# Substitution analysis of a minibinder against a bacterial AraC family transcriptional regulator

The target is a bacterial transcriptional regulator of the AraC family.

Target sequence: MTDELPDREPTVAVIADKLHMSGRSLQRRLHQEGTSFTAVLTDLRRDRALRYLKDRRISISEVAFLLGYLDVSAFHRSFKRWTGTTPQEYRLTARGNRALGSNV

Starting binder sequence: MSPRLRVVREAARELFDEVMRQIRRARSPEEADRIMRRYKARLLPRVRRELSPVLFAMLEASLDAQIREGRRLVERRLRRERRR

All structures and outcomes described here are computed predictions, and none has been measured in the laboratory.

## 1. Leu5Met + Asp17Tyr

Both substitutions lie in the binder's first helix, where Leu5 rests against target Val40 and Asp43 and Asp17 has no persistent partner. Predicted binding is weaker than for the starting design, which remains the parent sequence. Met5 keeps Asp43 but trades Val40 for Leu44, while Tyr17 makes no lasting contact. Branched leucine may fit this surface better than flexible methionine, although either substitution could be responsible.

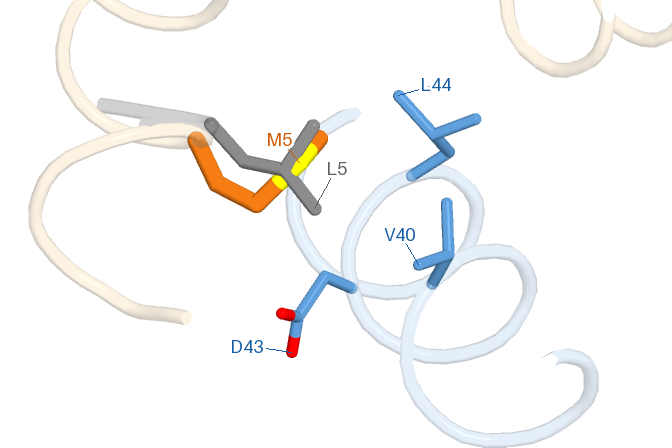
Leu5Met beside target Val40, Asp43 and Leu44, with the old side chain in gray, the new one in orange and target residues in blue. Throughout, dashed lines are the polar contacts of just the one model drawn; the description keeps to bonds found in a majority of the models.

## 2. Met58Lys

Met58, in the binder's third helix, sits in a hydrophobic pocket formed by target Ile15, Leu30, Phe37, Val40 and Leu41. The mutant is predicted to destabilize the complex severely and is discarded. Lys58 retains only Ile15 and forms a salt bridge with target Glu9, while the binder shifts position. The likely cause is the cost of burying a charge among nonpolar side chains, which suggests that Met58 is an anchor.

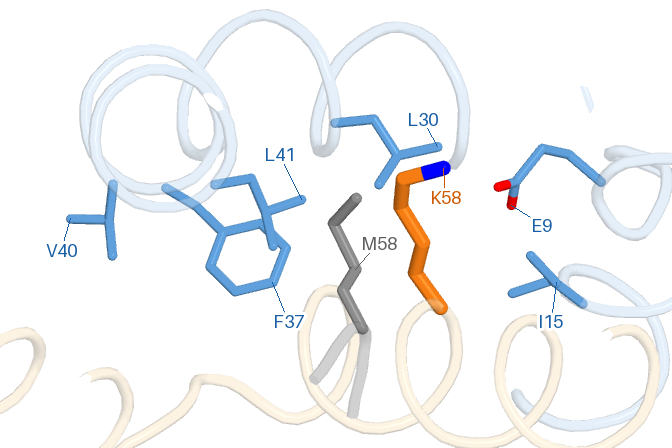
Met58Lys with target Glu9, Ile15, Leu30, Phe37, Val40 and Leu41.

## 3. Glu69Ile

Further along the third helix, binder Glu69 pairs with target Arg8 and touches Leu66 and Gly68. Predicted affinity is essentially unchanged, and the parent sequence keeps glutamate. Ile69 gives up the salt bridge and lies against target Phe65 and Leu66, so added hydrophobic contact plausibly offsets the lost charge pair.

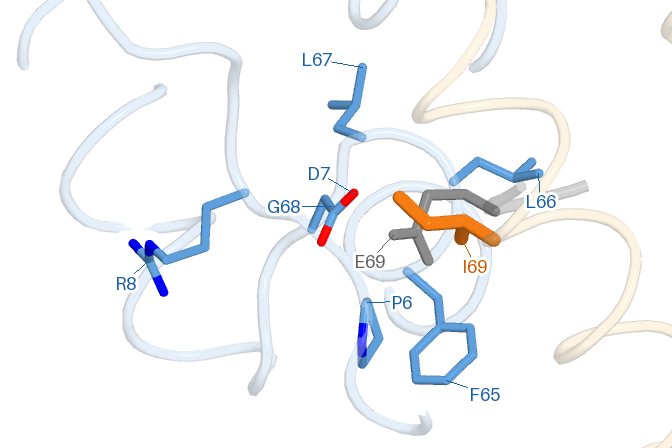
Glu69Ile with target Arg8, Phe65, Leu66 and Gly68.

## 4. Ala57Lys + Leu59Gly

In the third helix, Ala57 contacts target Leu19, whereas Leu59 only grazes Leu44. This mutant underperforms badly in silico and is not retained. Lys57 reaches target Lys18 as well as Leu19, Gly59 remains marginal to the interface, and the salt bridge from binder Glu60 to Lys18 disappears. Repulsion between the lysines is one possible cause; another is that glycine, a poor helix former, loosens the helix beside Met58.

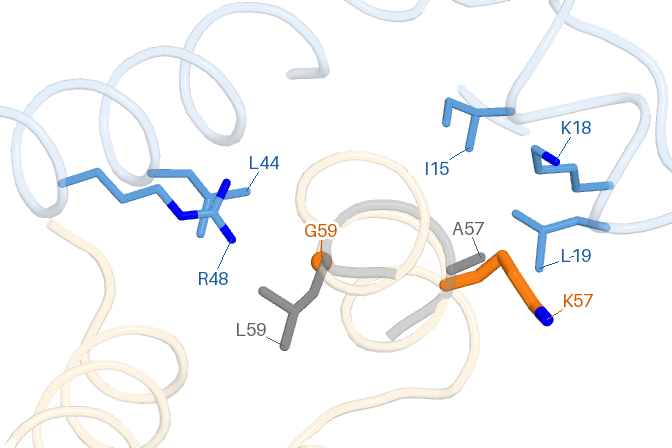
Ala57Lys + Leu59Gly with target Ile15, Lys18, Leu19, Leu44 and Arg48.

## 5. Leu55Trp + Leu59Arg

Binder Leu55 lies against target Glu33 and Val40, one helical turn from Leu59 and its slight contact with Leu44. Predicted binding is much weaker, so both leucines stay. The mutant cannot be placed reliably on the target, leaving no new contacts to interpret. Tryptophan may be too bulky here, or arginine may be a poor replacement for a nonpolar side chain, but the effects cannot be separated.

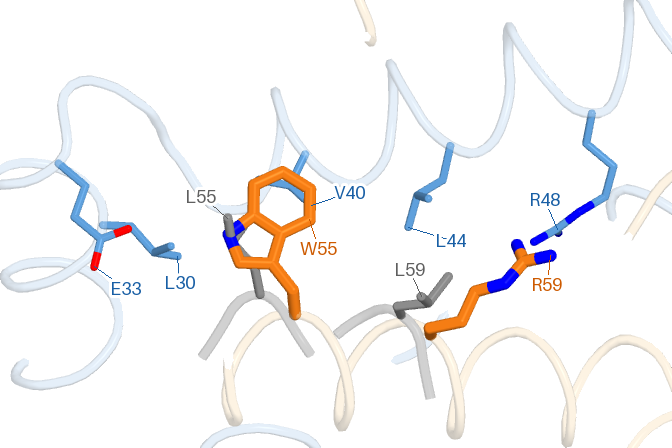
Leu55Trp + Leu59Arg with target Leu30, Glu33, Val40, Leu44 and Arg48.

## 6. Val54Ala + Ser62Ala

Near the start of the third helix, Val54 nestles among target Leu19, Leu26 and Leu30, while Ser62 hydrogen-bonds to target Arg48. The mutant has far lower predicted affinity and is set aside. Its binding geometry is also too uncertain to describe. Alanine would fill less of the leucine cluster and cannot supply serine's hydroxyl group, and either loss could contribute.

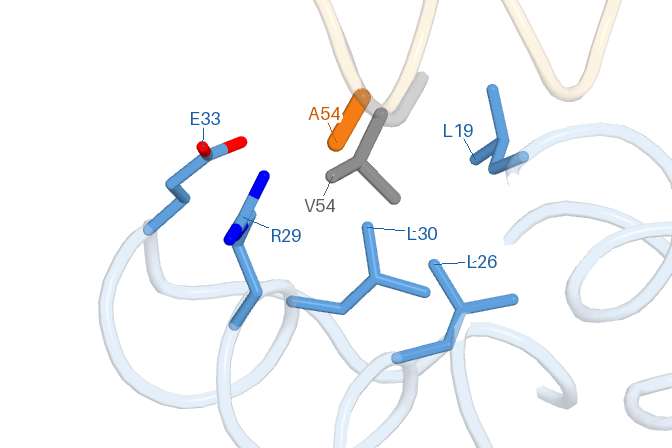
Val54Ala with target Leu19, Leu26, Arg29, Leu30 and Glu33.

## 7. Leu55Met

This substitution alters only Leu55, the binder residue adjoining target Glu33 and Val40. The mutant performs on a par with the parent sequence in silico and is not adopted. Met55 brushes target Leu30, Glu33 and Val40, and binder Arg4 gains a salt bridge with Glu33. The position appears to tolerate a flexible hydrophobic residue of similar size.

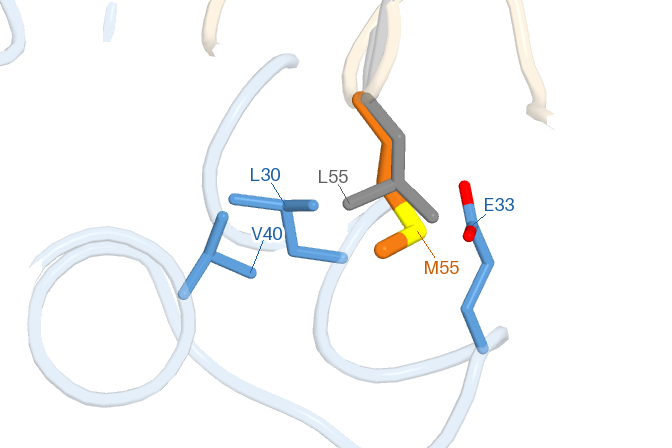
Leu55Met with target Leu30, Glu33 and Val40.

## 8. Phe16Ile + Ala57Gln

Phe16, in the first helix, lies across target Arg51 and Tyr52, and Ala57 meets target Leu19. Together the substitutions are predicted to destabilize the complex, and neither is kept. Ile16 holds Arg51 but loses Tyr52. Gln57 spreads over target Ile15, Lys18 and Leu19, while binder Glu60 again loses Lys18. Removal of the aromatic ring and crowding near Lys18 are both reasonable explanations.

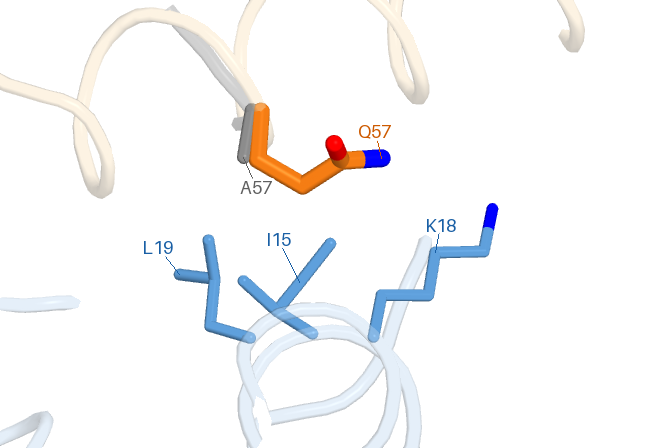
Ala57Gln with target Ile15, Lys18 and Leu19.

## 9. Leu73Lys

Late in the third helix, binder Leu73 leans on target Glu62 and Leu66. Predicted affinity is much lower with lysine, and leucine is retained. Lys73 leaves both partners for target Leu70, and the distant bridge between binder Glu60 and target Lys18 is lost. Although lysine could in principle pair with Glu62, nonpolar contact with Leu66 seems to matter more.

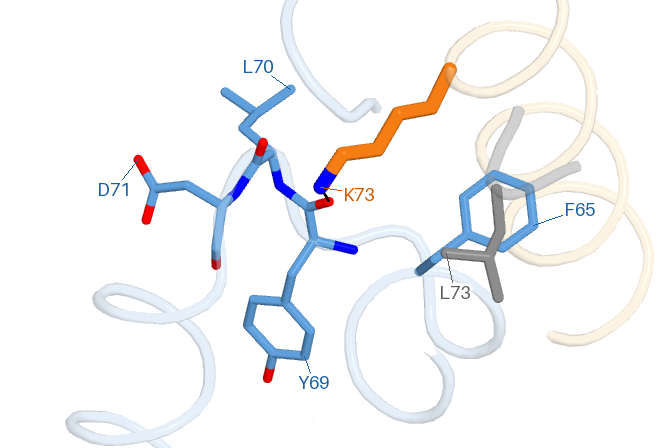
Leu73Lys with target Phe65, Tyr69, Leu70 and Asp71, the parent binder being superposed on the mutant's pose.

## 10. Ser62Asn

Binder Ser62, a turn beyond Met58, contacts the target through its hydrogen bond to Arg48. The mutant outperforms the starting design in silico and becomes the new parent sequence. Asn62 preserves that bond and also presses against target Leu44 and Arg48, suggesting that the larger polar side chain fills the space better. Neighboring contacts rearrange too: binder Glu69 now engages target Arg48 and Tyr52, while binder Gln66 loses its hydrogen bond to Tyr52.

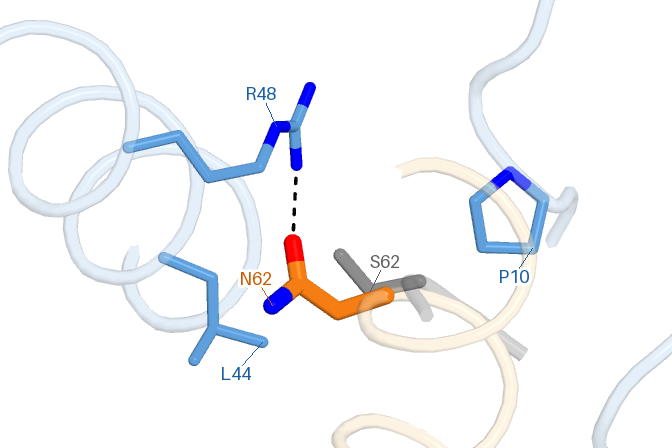
Ser62Asn with target Pro10, Leu44 and Arg48.

## 11. Leu59Phe + Glu69Gly

In the Asn62 parent sequence, Leu59 still only skims target Leu44, whereas Glu69 forms a salt bridge with target Arg48, hydrogen-bonds to Tyr52 and touches Leu66. Predicted binding is far weaker, and the pair is rejected. Phe59 makes firmer contact with Leu44, but Gly69 scarcely reaches target Phe65 and Leu66, and the binder moves. Losing the polar network while placing glycine in a helix is a plausible cause, though the bulkier Phe59 may also displace the binder.

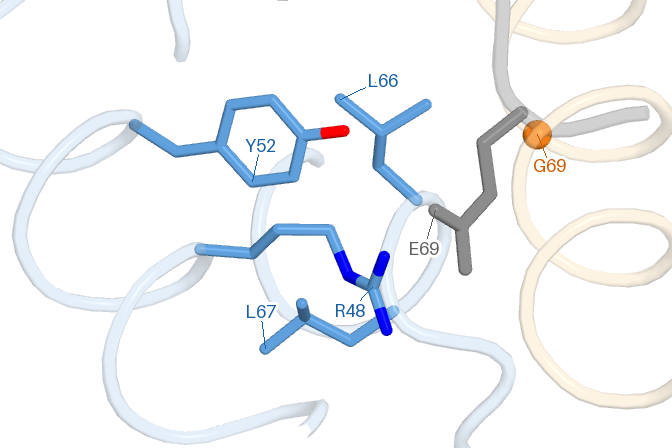
Glu69Gly with target Arg48, Tyr52, Leu66 and Leu67.

## 12. Arg13Asp + Glu69Trp

Arg13, in the first helix, lies at the fringe of target Arg51, while Glu69 engages target Arg48, Tyr52 and Leu66. The mutant is predicted to destabilize the complex markedly, leaving the parent sequence in place. Asp13 gains a salt bridge with Arg51, but the binder is repositioned, with Trp69 against target Phe65, Tyr69 and Leu70. The large indole may not fit where glutamate sat. Whatever the cause, the new charge pair does not compensate.

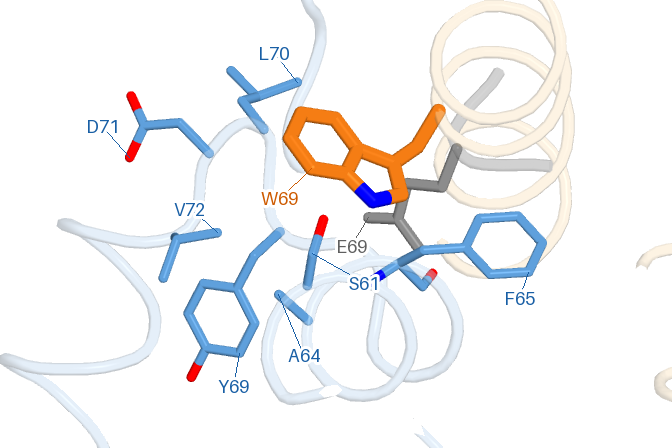
Glu69Trp with target Phe65, Tyr69 and Leu70, the parent binder being superposed on the mutant's pose.

## 13. Ala61Phe

Binder Ala61, in the third helix, touches target Pro10. Predicted binding is about the same with phenylalanine, so alanine stays. Phe61 adds contacts with target Val14 and Ile15, and binder Arg68 pairs with target Asp7, while binder Glu69 loses close contact with Arg48. There appears to be room for a ring, but the gains and losses may cancel.

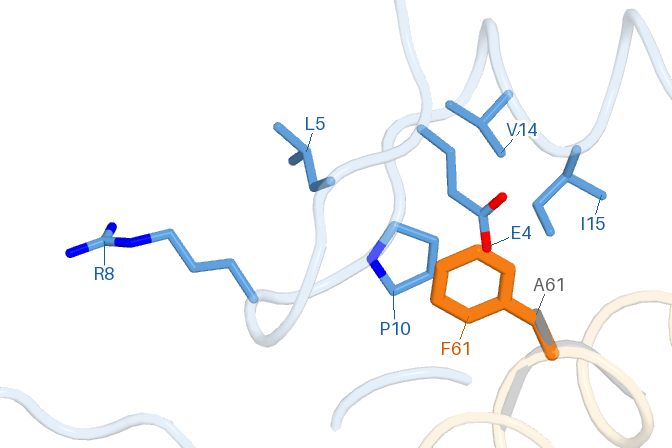
Ala61Phe with target Arg8, Pro10, Val14 and Ile15.

## 14. Arg13Gly + Arg72Ile

Binder Arg13 makes only glancing contact with target Arg51. Arg72, in the third helix, touches target Leu66 and sits near the like charge of target Arg8. Predicted affinity is higher, and both substitutions join Asn62 in the parent sequence. Gly13 has no steady partner, whereas Ile72 lies against target Phe65 and Leu66. Better hydrophobic contact and less repulsion from the target's arginines probably help, although neither substitution is tested alone. Asn62 loses its hydrogen bond to Arg48, so that bond seems dispensable here.

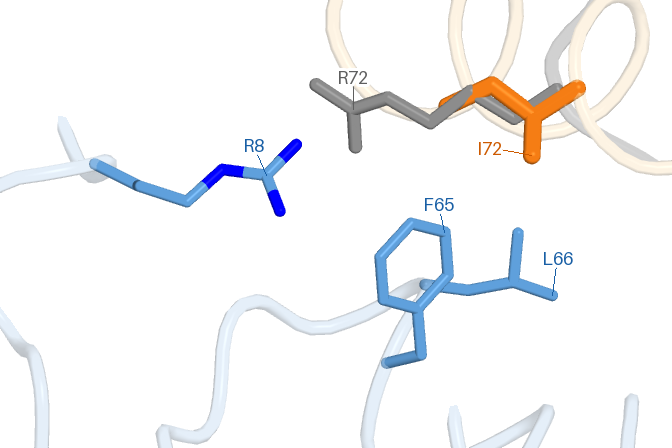
Arg72Ile with target Arg8, Phe65 and Leu66.

## 15. Val8Lys + Arg9Asn

In the first helix, Val8 has no stable target contact, and Arg9 forms a salt bridge with target Asp47 despite the nearby Arg46. The mutant underperforms in silico and is not carried forward. Lys8 finds no partner, while Asn9 hydrogen-bonds to Asp47 and makes a backbone hydrogen bond with target Arg51. These neutral bonds may be worth less than the salt bridge. Contacts from binder Leu5, Glu60 and Leu73 are also lost, pointing to a wider disturbance.

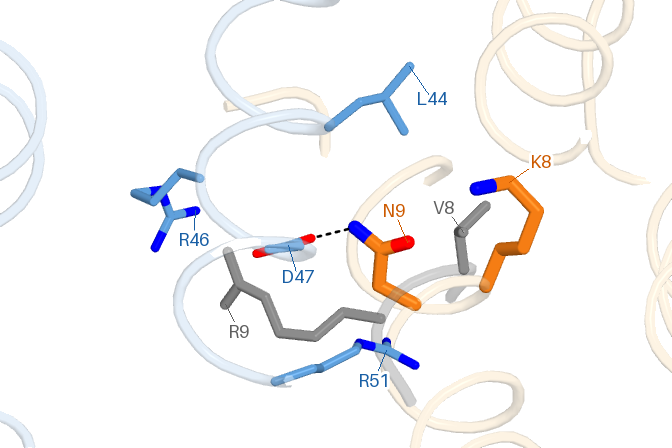
Val8Lys + Arg9Asn with target Leu44, Arg46, Asp47 and Arg51.

## 16. Val8Lys + Ala57Val

Here the change at Val8, which lacks a regular target partner, accompanies one at Ala57, beside target Leu19. Predicted binding is weaker, and the parent sequence is unchanged. Lys8 again makes no steady contact. Val57 touches target Ile15, Lys18 and Leu19, but binder Glu60 loses Lys18, as with every larger residue tried at position 57. Crowding is a consistent explanation, although Val8Lys, shared with the previous mutant, could itself be responsible.

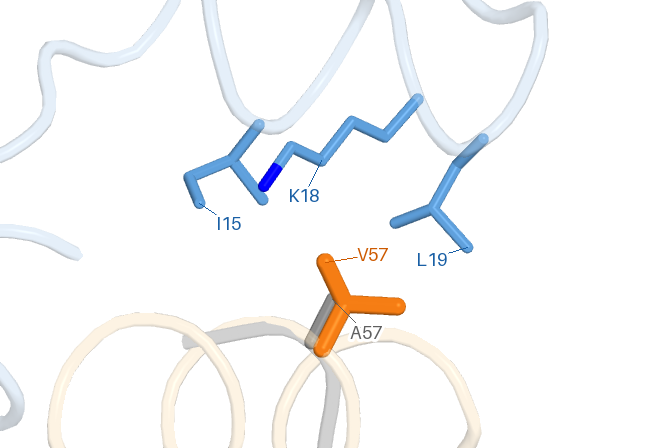
Ala57Val with target Ile15, Lys18 and Leu19.

## The resulting design and the target's preferences

The best design is mutant 14, which carries Arg13Gly + Ser62Asn + Arg72Ile. Its predicted binding is much stronger than that of the starting design, and its interface is modelled with confidence.

Final binder sequence: MSPRLRVVREAAGELFDEVMRQIRRARSPEEADRIMRRYKARLLPRVRRELSPVLFAMLEANLDAQIREGRILVERRLRRERRR

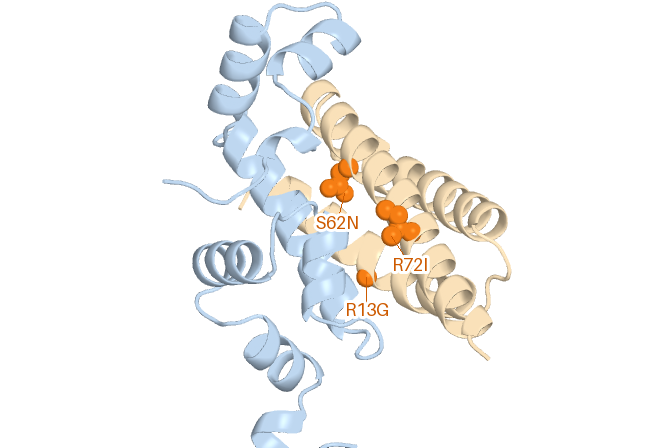
The final complex, with the target in pale blue, the binder in pale orange and the side chains that differ from the starting design as orange spheres.

The predictions favor a third helix with hydrophobic side chains at both ends of its contact surface. At one end, Met58 occupies the pocket of target Ile15, Phe37, Val40 and Leu41, supported by Val54 in the leucine cluster and by leucine or methionine at position 55. At the other, Ile72 and Leu73 cover the patch around target Phe65 and Leu66.

Between these patches, the favored binder residues are asparagine at position 62, against target Leu44, and glutamate at 69, facing target Arg48 and Tyr52. Isoleucine at 69 is tolerated in the starting background, and position 61 accepts alanine or phenylalanine. The first helix contributes Leu5 against target Val40, Arg9 paired with target Asp47, and aromatic Phe16 against target Arg51 and Tyr52, though their individual importance is unresolved.

The clearest changes to avoid are lysine at binder positions 58 and 73. Paired substitutions also argue, less directly, against enlarging Ala57, replacing Leu59, shrinking Val54, or introducing lysine at 8, tryptophan at 55, or glycine or tryptophan at 69. Overall, the predictions favor nonpolar side chains of moderate size on the hydrophobic patches and fewer positive charges near the target's arginines, with no consistent reward for bulk alone.